The target was the orange carotenoid protein of Cyanobacteriota.

Target sequence: MTYTLNAPAAVSAGLAAPVSNAIAAFKGLTTDEQLGLLWVLYDNMGRSITPAAPGAARLQFAEGLLAQVKALSHTEQLQFMRDLVNRTSTSLTRAYGVLSNNTKLAFWFQLAEEMRGGTIVPVPITYQLGAAGQAVFGQISKLDFNQQITIMRQAVVTMGVDPLA

Starting nanobody, numbered sequentially along the chain: QVQLVETGGGLVQPGGSLRLSCTASGFTFGDHNMYWVRQAPGKGLEWLSGISKDGSKKSYARSVKGRFTISRDNAKNTLYLQMNSLQPDDTAVYFCVKKDEDIDDEDDDDYWGQGTQVTVSS

Structure prediction before any mutation:
Amino acid sequence: MTYTLNAPAAVSAGLAAPVSNAIAAFKGLTTDEQLGLLWVLYDNMGRSITPAAPGAARLQFAEGLLAQVKALSHTEQLQFMRDLVNRTSTSLTRAYGVLSNNTKLAFWFQLAEEMRGGTIVPVPITYQLGAAGQAVFGQISKLDFNQQITIMRQAVVTMGVDPLA
Amino acid sequence: QVQLVETGGGLVQPGGSLRLSCTASGFTFGDHNMYWVRQAPGKGLEWLSGISKDGSKKSYARSVKGRFTISRDNAKNTLYLQMNSLQPDDTAVYFCVKKDEDIDDEDDDDYWGQGTQVTVSS
């Protein structure tokens, strides 16, 4: 069973209450708990995630930003991820901020693959969500796969700094 | 069907000036923020400047602020970048970008053109 990031979707409807509640709960977590939960959600999806087909400009922008992040030390990479969540203005968080919503999500999935491989700072193998993170994870993981993807998209689209906002 | 065509690049000496143009078709140009980005050889994309749909807000990367000026003419579906005081570090392919900003429209993509080469060399 596979799910593609770029699969065509119906015209968007309003969010169901469980989805909007989960998004609000996610955004109430501390910075590092949000990062940890994103990783746990991604890892829990496993083989259900398939990279989008190439050919859209969004993949080139995500790859270009990822290349810049890969040139940083692991300490600086983690700080970049925190700066995204906290909306701290840096050249990299502005480069993220100008990405389209689907490109922001593609960037995070590509980043997570590099974290799995160790090129980007990996999540420690001893990492465990705290109580608040576990509660939000439980809330999200009982939803269907498309709802979980929607929550992850909504969580990442407000990150970074859009200089025209 | 969306098309963006960048023109106006070329070879220029340090300290020189160029004006880039981006002609848009296939969408309602005046409904979208527009951006200039560049890619130097062997480097990732660098955001340079953005302009709001009605032209009322403009923003610049630190590296080009004071030297580059973004503008648009919505009647002509054209975006501009005036580049002054060019230096060798400005050598790159320059692209204009239409960004999808609607969180609910999962079918929209970022669009950019073929780019125009700017080379600053003594």

All structures and binding effects described here were computed, not measured.

The first mutant carried I103P and D105Q in CDR3, and the predicted effect on affinity was beneficial. Binder Ile103 had rested against target Val157, whereas proline found no steady partner. Gln105 grazed target Asn102, where the aspartate had made no lasting contact, and binder Asp104 left target Ser12. These contacts did not explain the gain. Both substitutions were kept, and this mutant became the reference, the best design so far.

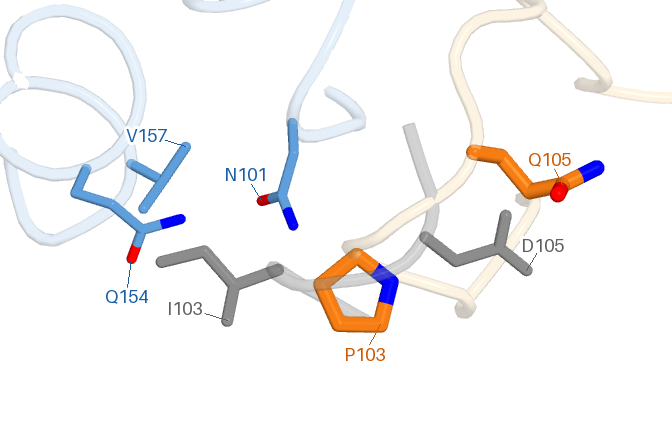
I103P and D105Q near target Asn101, Gln154 and Val157, with old side chains in gray, new ones in orange and target residues in blue. In every panel, a dashed line is a polar contact in that particular model; the text counts only contacts that most of the models share.

After N33Y in CDR1 and E106G in CDR3, the predicted affinity was far lower. In the reference, binder Asn33 lay against target Leu164, and Glu106 brushed target Asn6 and Pro8. The mutant could not be placed reliably on the target. Crowding by the tyrosine or a loop loosened by glycine might have been responsible, and neither substitution was kept.

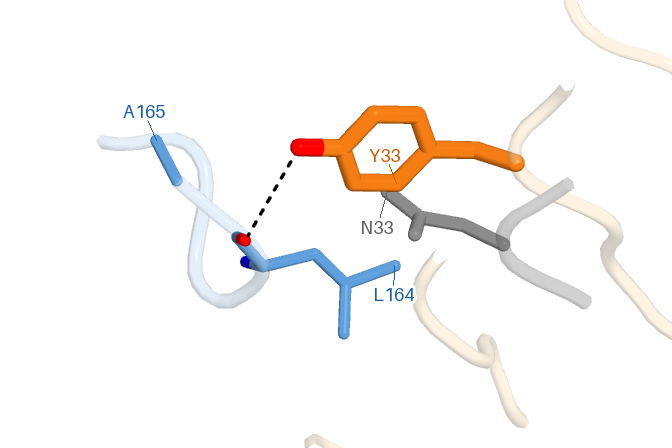
N33Y beside target Leu164 and Ala165.

K58D in CDR2 with D100K in CDR3 amounted to a neutral change in the prediction. Binder residue 58 only skimmed target Leu164 with either charge, and residue 100 had no stable contact before or after. Both charge reversals were probably tolerated because they lay at the margin of the interface. The reference was unchanged.

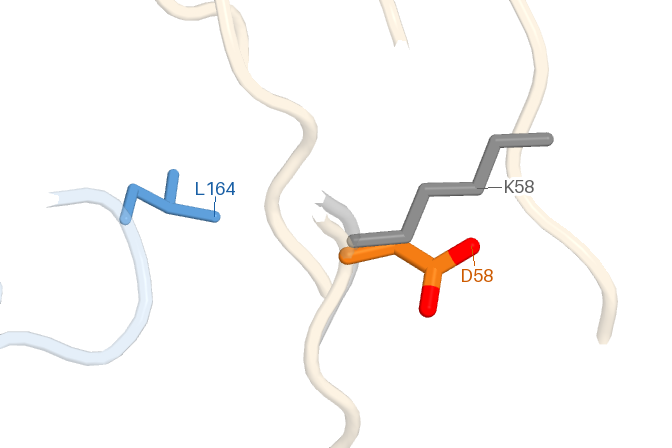
K58D beside target Leu164.

With Y35V in CDR1 and D107L in CDR3, the target was expected to be held more weakly. Binder Tyr35 had covered target Val98 and Leu164, but the smaller valine scarcely reached Leu164. Binder residue 107 made only glancing contacts in either form. The binder shifted, and its Trp112 lost target Phe61. Reduced hydrophobic packing was a plausible cause, and the pair was set aside.

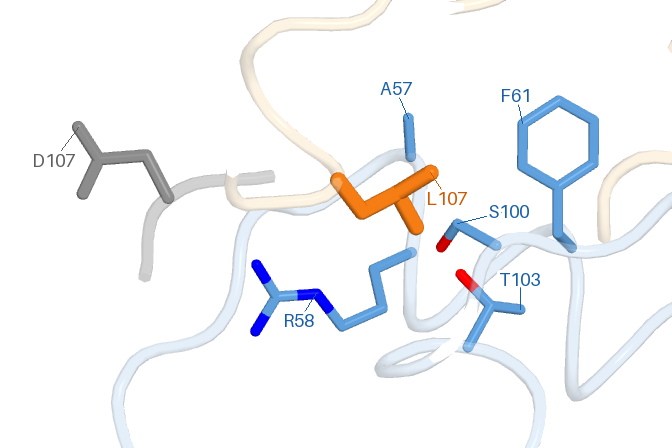
D107L among target Ala57, Arg58, Phe61, Ser100 and Thr103, with the old binder superimposed on the new pose.

The mutant combining Y35W with the CDR3 substitution D108W showed no real departure from the reference in computed affinity. It did adopt a different pose, in which binder Trp35 met target Pro163 and Leu164 instead of Val98 and Leu164. Binder Asp108 had made only light contacts, while Trp108 leaned on target Asn101 and formed backbone hydrogen bonds to Asn101 and Arg153. One set of contacts apparently replaced another of similar worth, and the reference stayed.

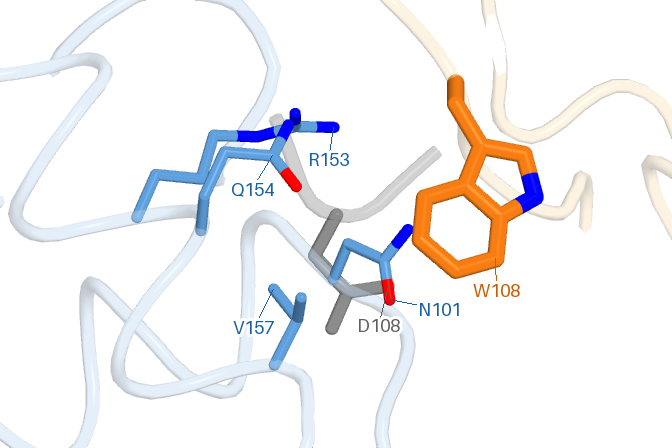
D108W near target Asn101, Arg153, Gln154 and Val157, with the old binder superimposed on the new pose.

In the model, K58T together with K99A appeared to compromise binding. Binder Lys58 had been peripheral, but Lys99 in CDR3 had hydrogen-bonded to the backbone of target Val98 and Leu99 and lain along Val98 and Ser100. No dependable pose emerged for the mutant. Since position 58 had already tolerated aspartate, the likelier cause was Ala99, which lacked both lysine's reach and its amino group. The pair was dropped.

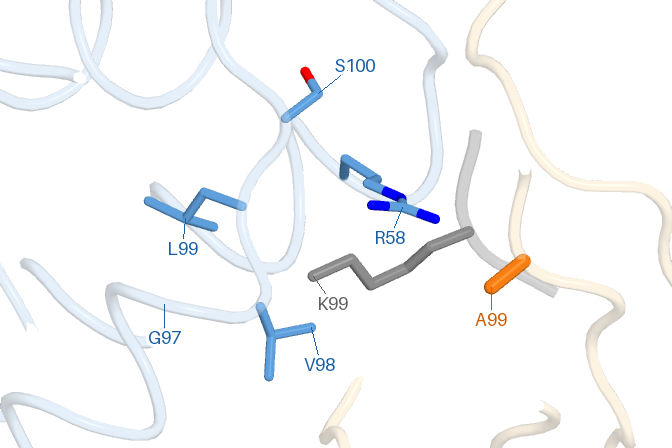
K99A near target Arg58, Gly97, Val98, Leu99 and Ser100.

The predicted effect of G50W and S59I, both in CDR2, was strongly detrimental. Binder Gly50 had just reached target Leu164, and Ser59 had sat against target Pro163. The mutant's placement was uncertain, but two bulkier side chains may have left too little room for this target loop. Neither was carried forward.

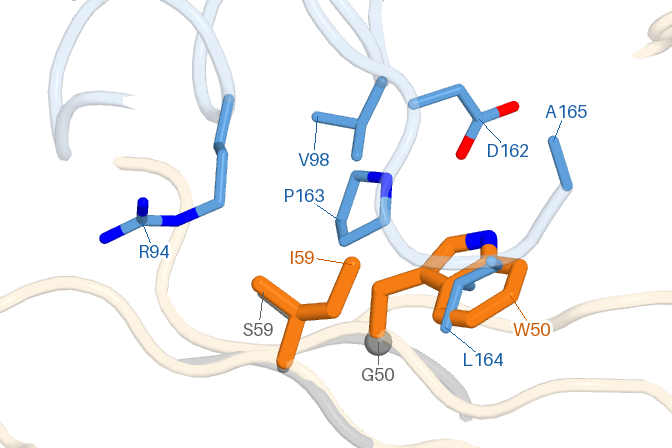
S59I and G50W, overlaid on the earlier pose, near target Arg94, Val98 and the Asp162 to Ala165 segment.

After G50T and E106D, the modelled affinity was far higher. Binder Thr50 packed against target Leu164, filling space that glycine had left open. Asp106 formed a salt bridge with target Arg58, whereas the longer glutamate had only brushed the target's N-terminal segment. As the pose shifted, binder Leu45 gained target Ala57, and Ser59 hydrogen-bonded to the backbone of target Pro163. In exchange, binder Tyr35 lost target Leu164, and Lys57 lost its bond to the backbone of target Ala165. This mutant alone could not apportion the credit, and it became the reference with both substitutions.

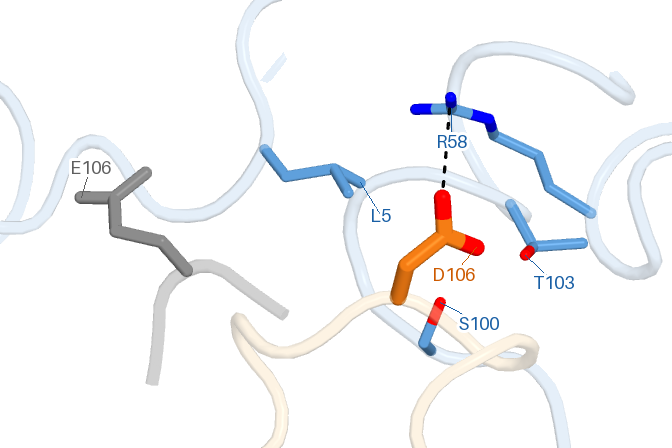
E106D near target Leu5, Arg58, Ser100 and Thr103, with the old binder superimposed on the new pose.

For S52G in CDR2 with D108T, the computed result was a neutral change. Binder residue 52 remained at the fringe of target Leu164. Binder Asp108 had packed against target Ala57 and hydrogen-bonded to its backbone, while threonine merely grazed Ala57 and Arg58. That bond therefore seemed dispensable. The reference was retained.

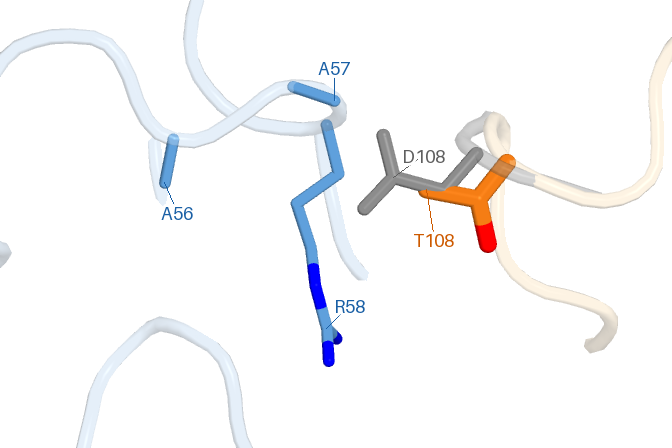
D108T beside target Ala56, Ala57 and Arg58.

With S59W and D106F, the target was predicted to be held far more weakly. The substitutions removed the hydroxyl of binder Ser59, which had bonded to the backbone of target Pro163, and the carboxylate of Asp106, which had paired with target Arg58. No trustworthy pose was found. Large aromatic rings presumably suited one or both of these polar sites poorly, and the pair was discarded.

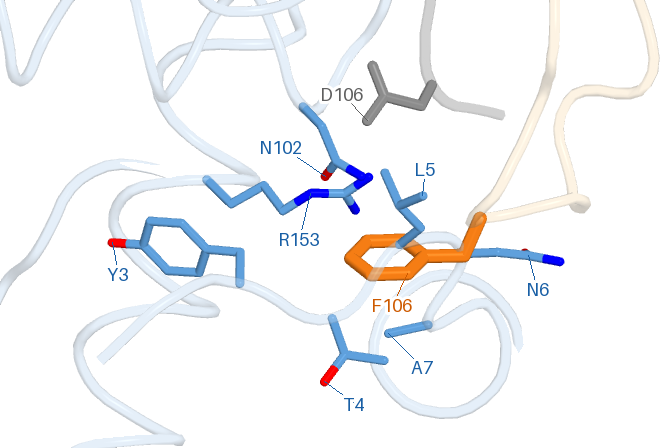
D106F, overlaid on the earlier pose, near target Tyr3 to Ala7, Asn102 and Arg153.

The single CDR3 substitution D110W improved on the reference in predicted affinity. Binder Asp110 had lacked a steady partner, whereas tryptophan settled against target Ser100. The broad indole ring probably buried surface that the short, charged side chain could not reach. This mutant became the reference.

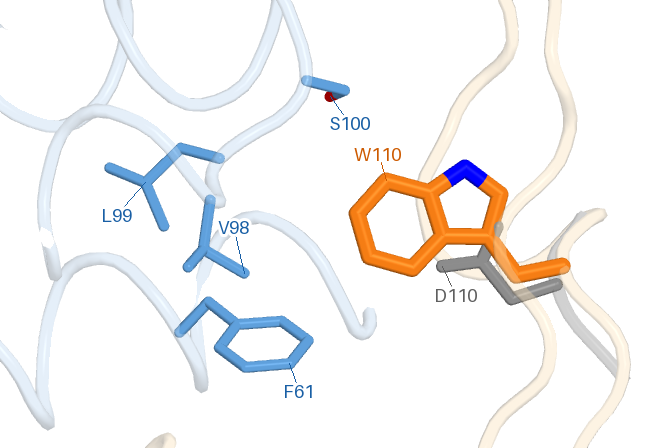
D110W near target Phe61, Val98, Leu99 and Ser100.

In the calculation, D106E with D108L appeared to compromise binding severely. Binder Asp106 had made a salt bridge to target Arg58 and a hydrogen bond to Asn102. In the mutant's different pose, Glu106 only skirted target Val11, Ser12, Asn101 and Gln154, and binder residue 108 lost its hold on target Ala57. Because position 108 had tolerated other side chains, the result suggested that length mattered at 106 as well as charge, although a cost from leucine could not be excluded. Neither substitution was kept.

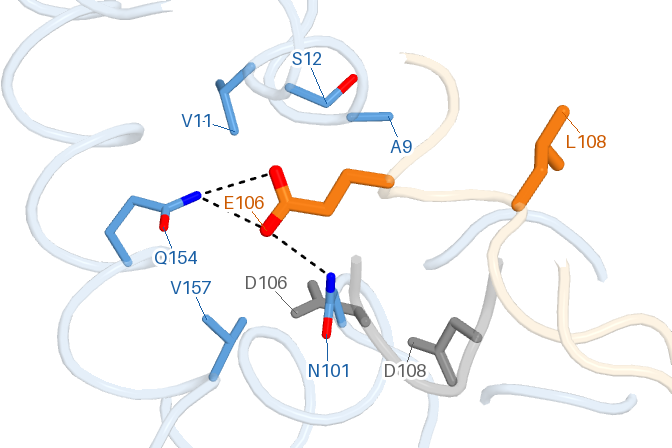
D106E and D108L near target Ala9, Val11, Ser12, Asn101, Gln154 and Val157, with the old binder superimposed on the new pose.

S59E with P103T was a predicted setback. Binder Glu59 gained a salt bridge to target Arg94 and still touched Pro163, but gave up serine's hydrogen bond to the Pro163 backbone. Binder Pro103 had shared a main-chain hydrogen bond with target Asn101, which threonine did not maintain. Binder Asp104 also lost target Asn101 and Arg153, and Leu45 lost target Ala57, although Trp110 gained target Val98. Proline's rigidity may have helped to position CDR3, and the new salt bridge apparently did not offset the losses. The reference stood.

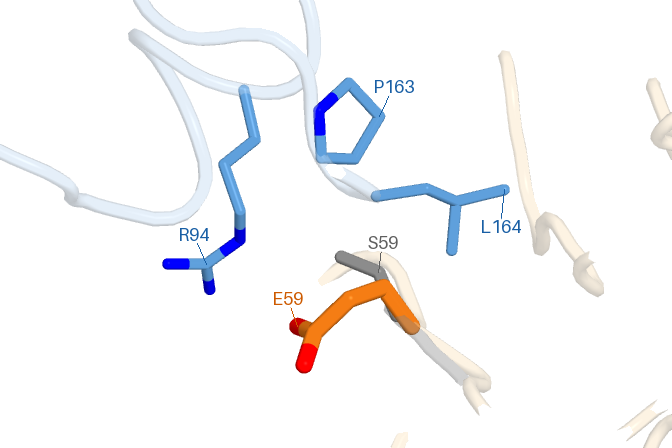
S59E beside target Arg94, Pro163 and Leu164.

With N33D and S59T, a far weaker hold on the target was expected. Binder Asn33 had adjoined target Leu164, and Ser59 had hydrogen-bonded to target Arg94 and the Pro163 backbone. Although both substitutions looked conservative, the mutant had no reliable pose. A charge beside leucine or an extra methyl group in a close-fitting site could have been the cause. Both were rejected.

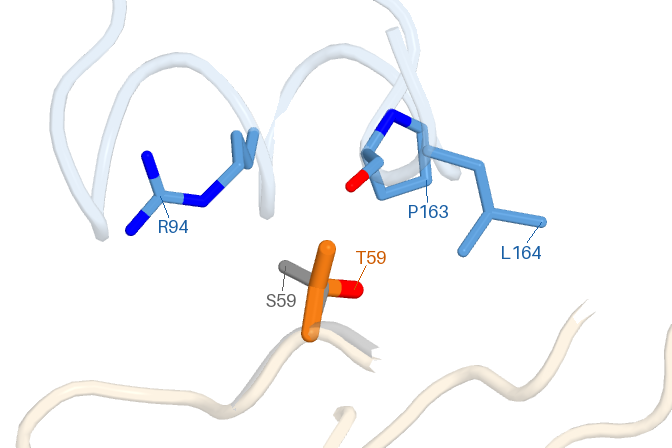
S59T, overlaid on the earlier pose, beside target Arg94, Pro163 and Leu164.

The reversion T50G brought a decline from the reference in computed affinity. Glycine kept only a trace of threonine's contact with target Leu164. The pose shifted, so that binder Tyr35, Lys57 and Asp108 gained target Leu164, Ala165 and Asn102, respectively, and binder Lys65 moved away from the like charge of target Arg94. However, binder Leu45 lost target Ala57, and Ser59 lost its bond to Arg94. This substitution isolated a contribution from Thr50, probably through packing that steadied the pose, and the threonine was kept.

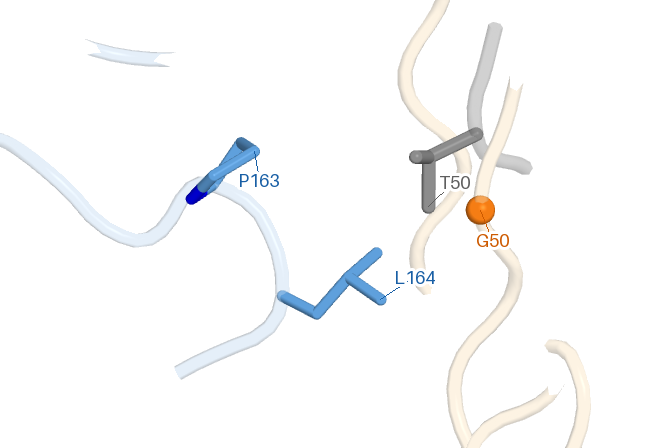
T50G beside target Pro163 and Leu164.

The best design overall carried G50T, I103P, D105Q, E106D and D110W. It was predicted to bind far better than the starting nanobody, and its interface was modelled with confidence.

Final sequence: QVQLVETGGGLVQPGGSLRLSCTASGFTFGDHNMYWVRQAPGKGLEWLSTISKDGSKKSYARSVKGRFTISRDNAKNTLYLQMNSLQPDDTAVYFCVKKDEDPDQDDDDWYWGQGTQVTVSS

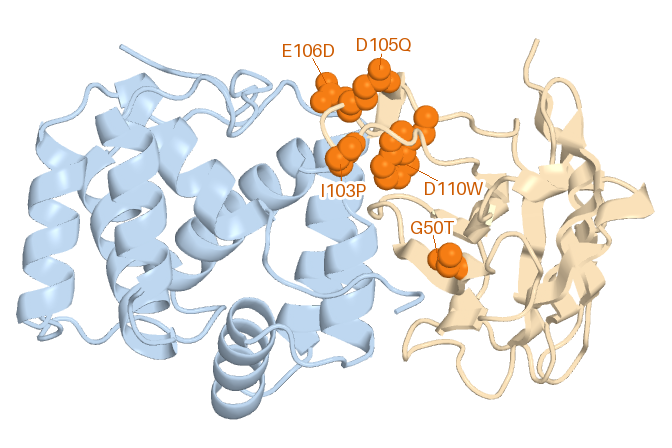
The final complex, with the target in pale blue, the binder in pale orange and side chains that differ from the start as orange spheres.

Taken together, the predictions favored a binder that covered the target's exposed hydrophobic residues. Framework Val37, Leu45 and Trp112 surrounded target Phe61, binder Tyr35 and Trp47 covered target Val98, and binder Asn33 and Thr50 met target Leu164. The clearest evidence, from single substitutions, supported a compact threonine at 50 and a large aromatic ring at 110, against target Ser100.

Paired substitutions pointed, less directly, to closely fitted polar contacts. The favored binder had a long lysine at 99 to reach the backbone of target Val98, a short aspartate at 106 for target Arg58, and a small serine at 59 for target Arg94 and Pro163. It also had proline at 103, beside the Asp104 that paired with target Arg153. Binder positions 52, 58, 100 and 108 tolerated at least some change. The predictions disfavored mutants that enlarged Ser59, replaced Asn33, shortened Tyr35 or Lys99, put tryptophan at 50, or lengthened or removed the acid at 106.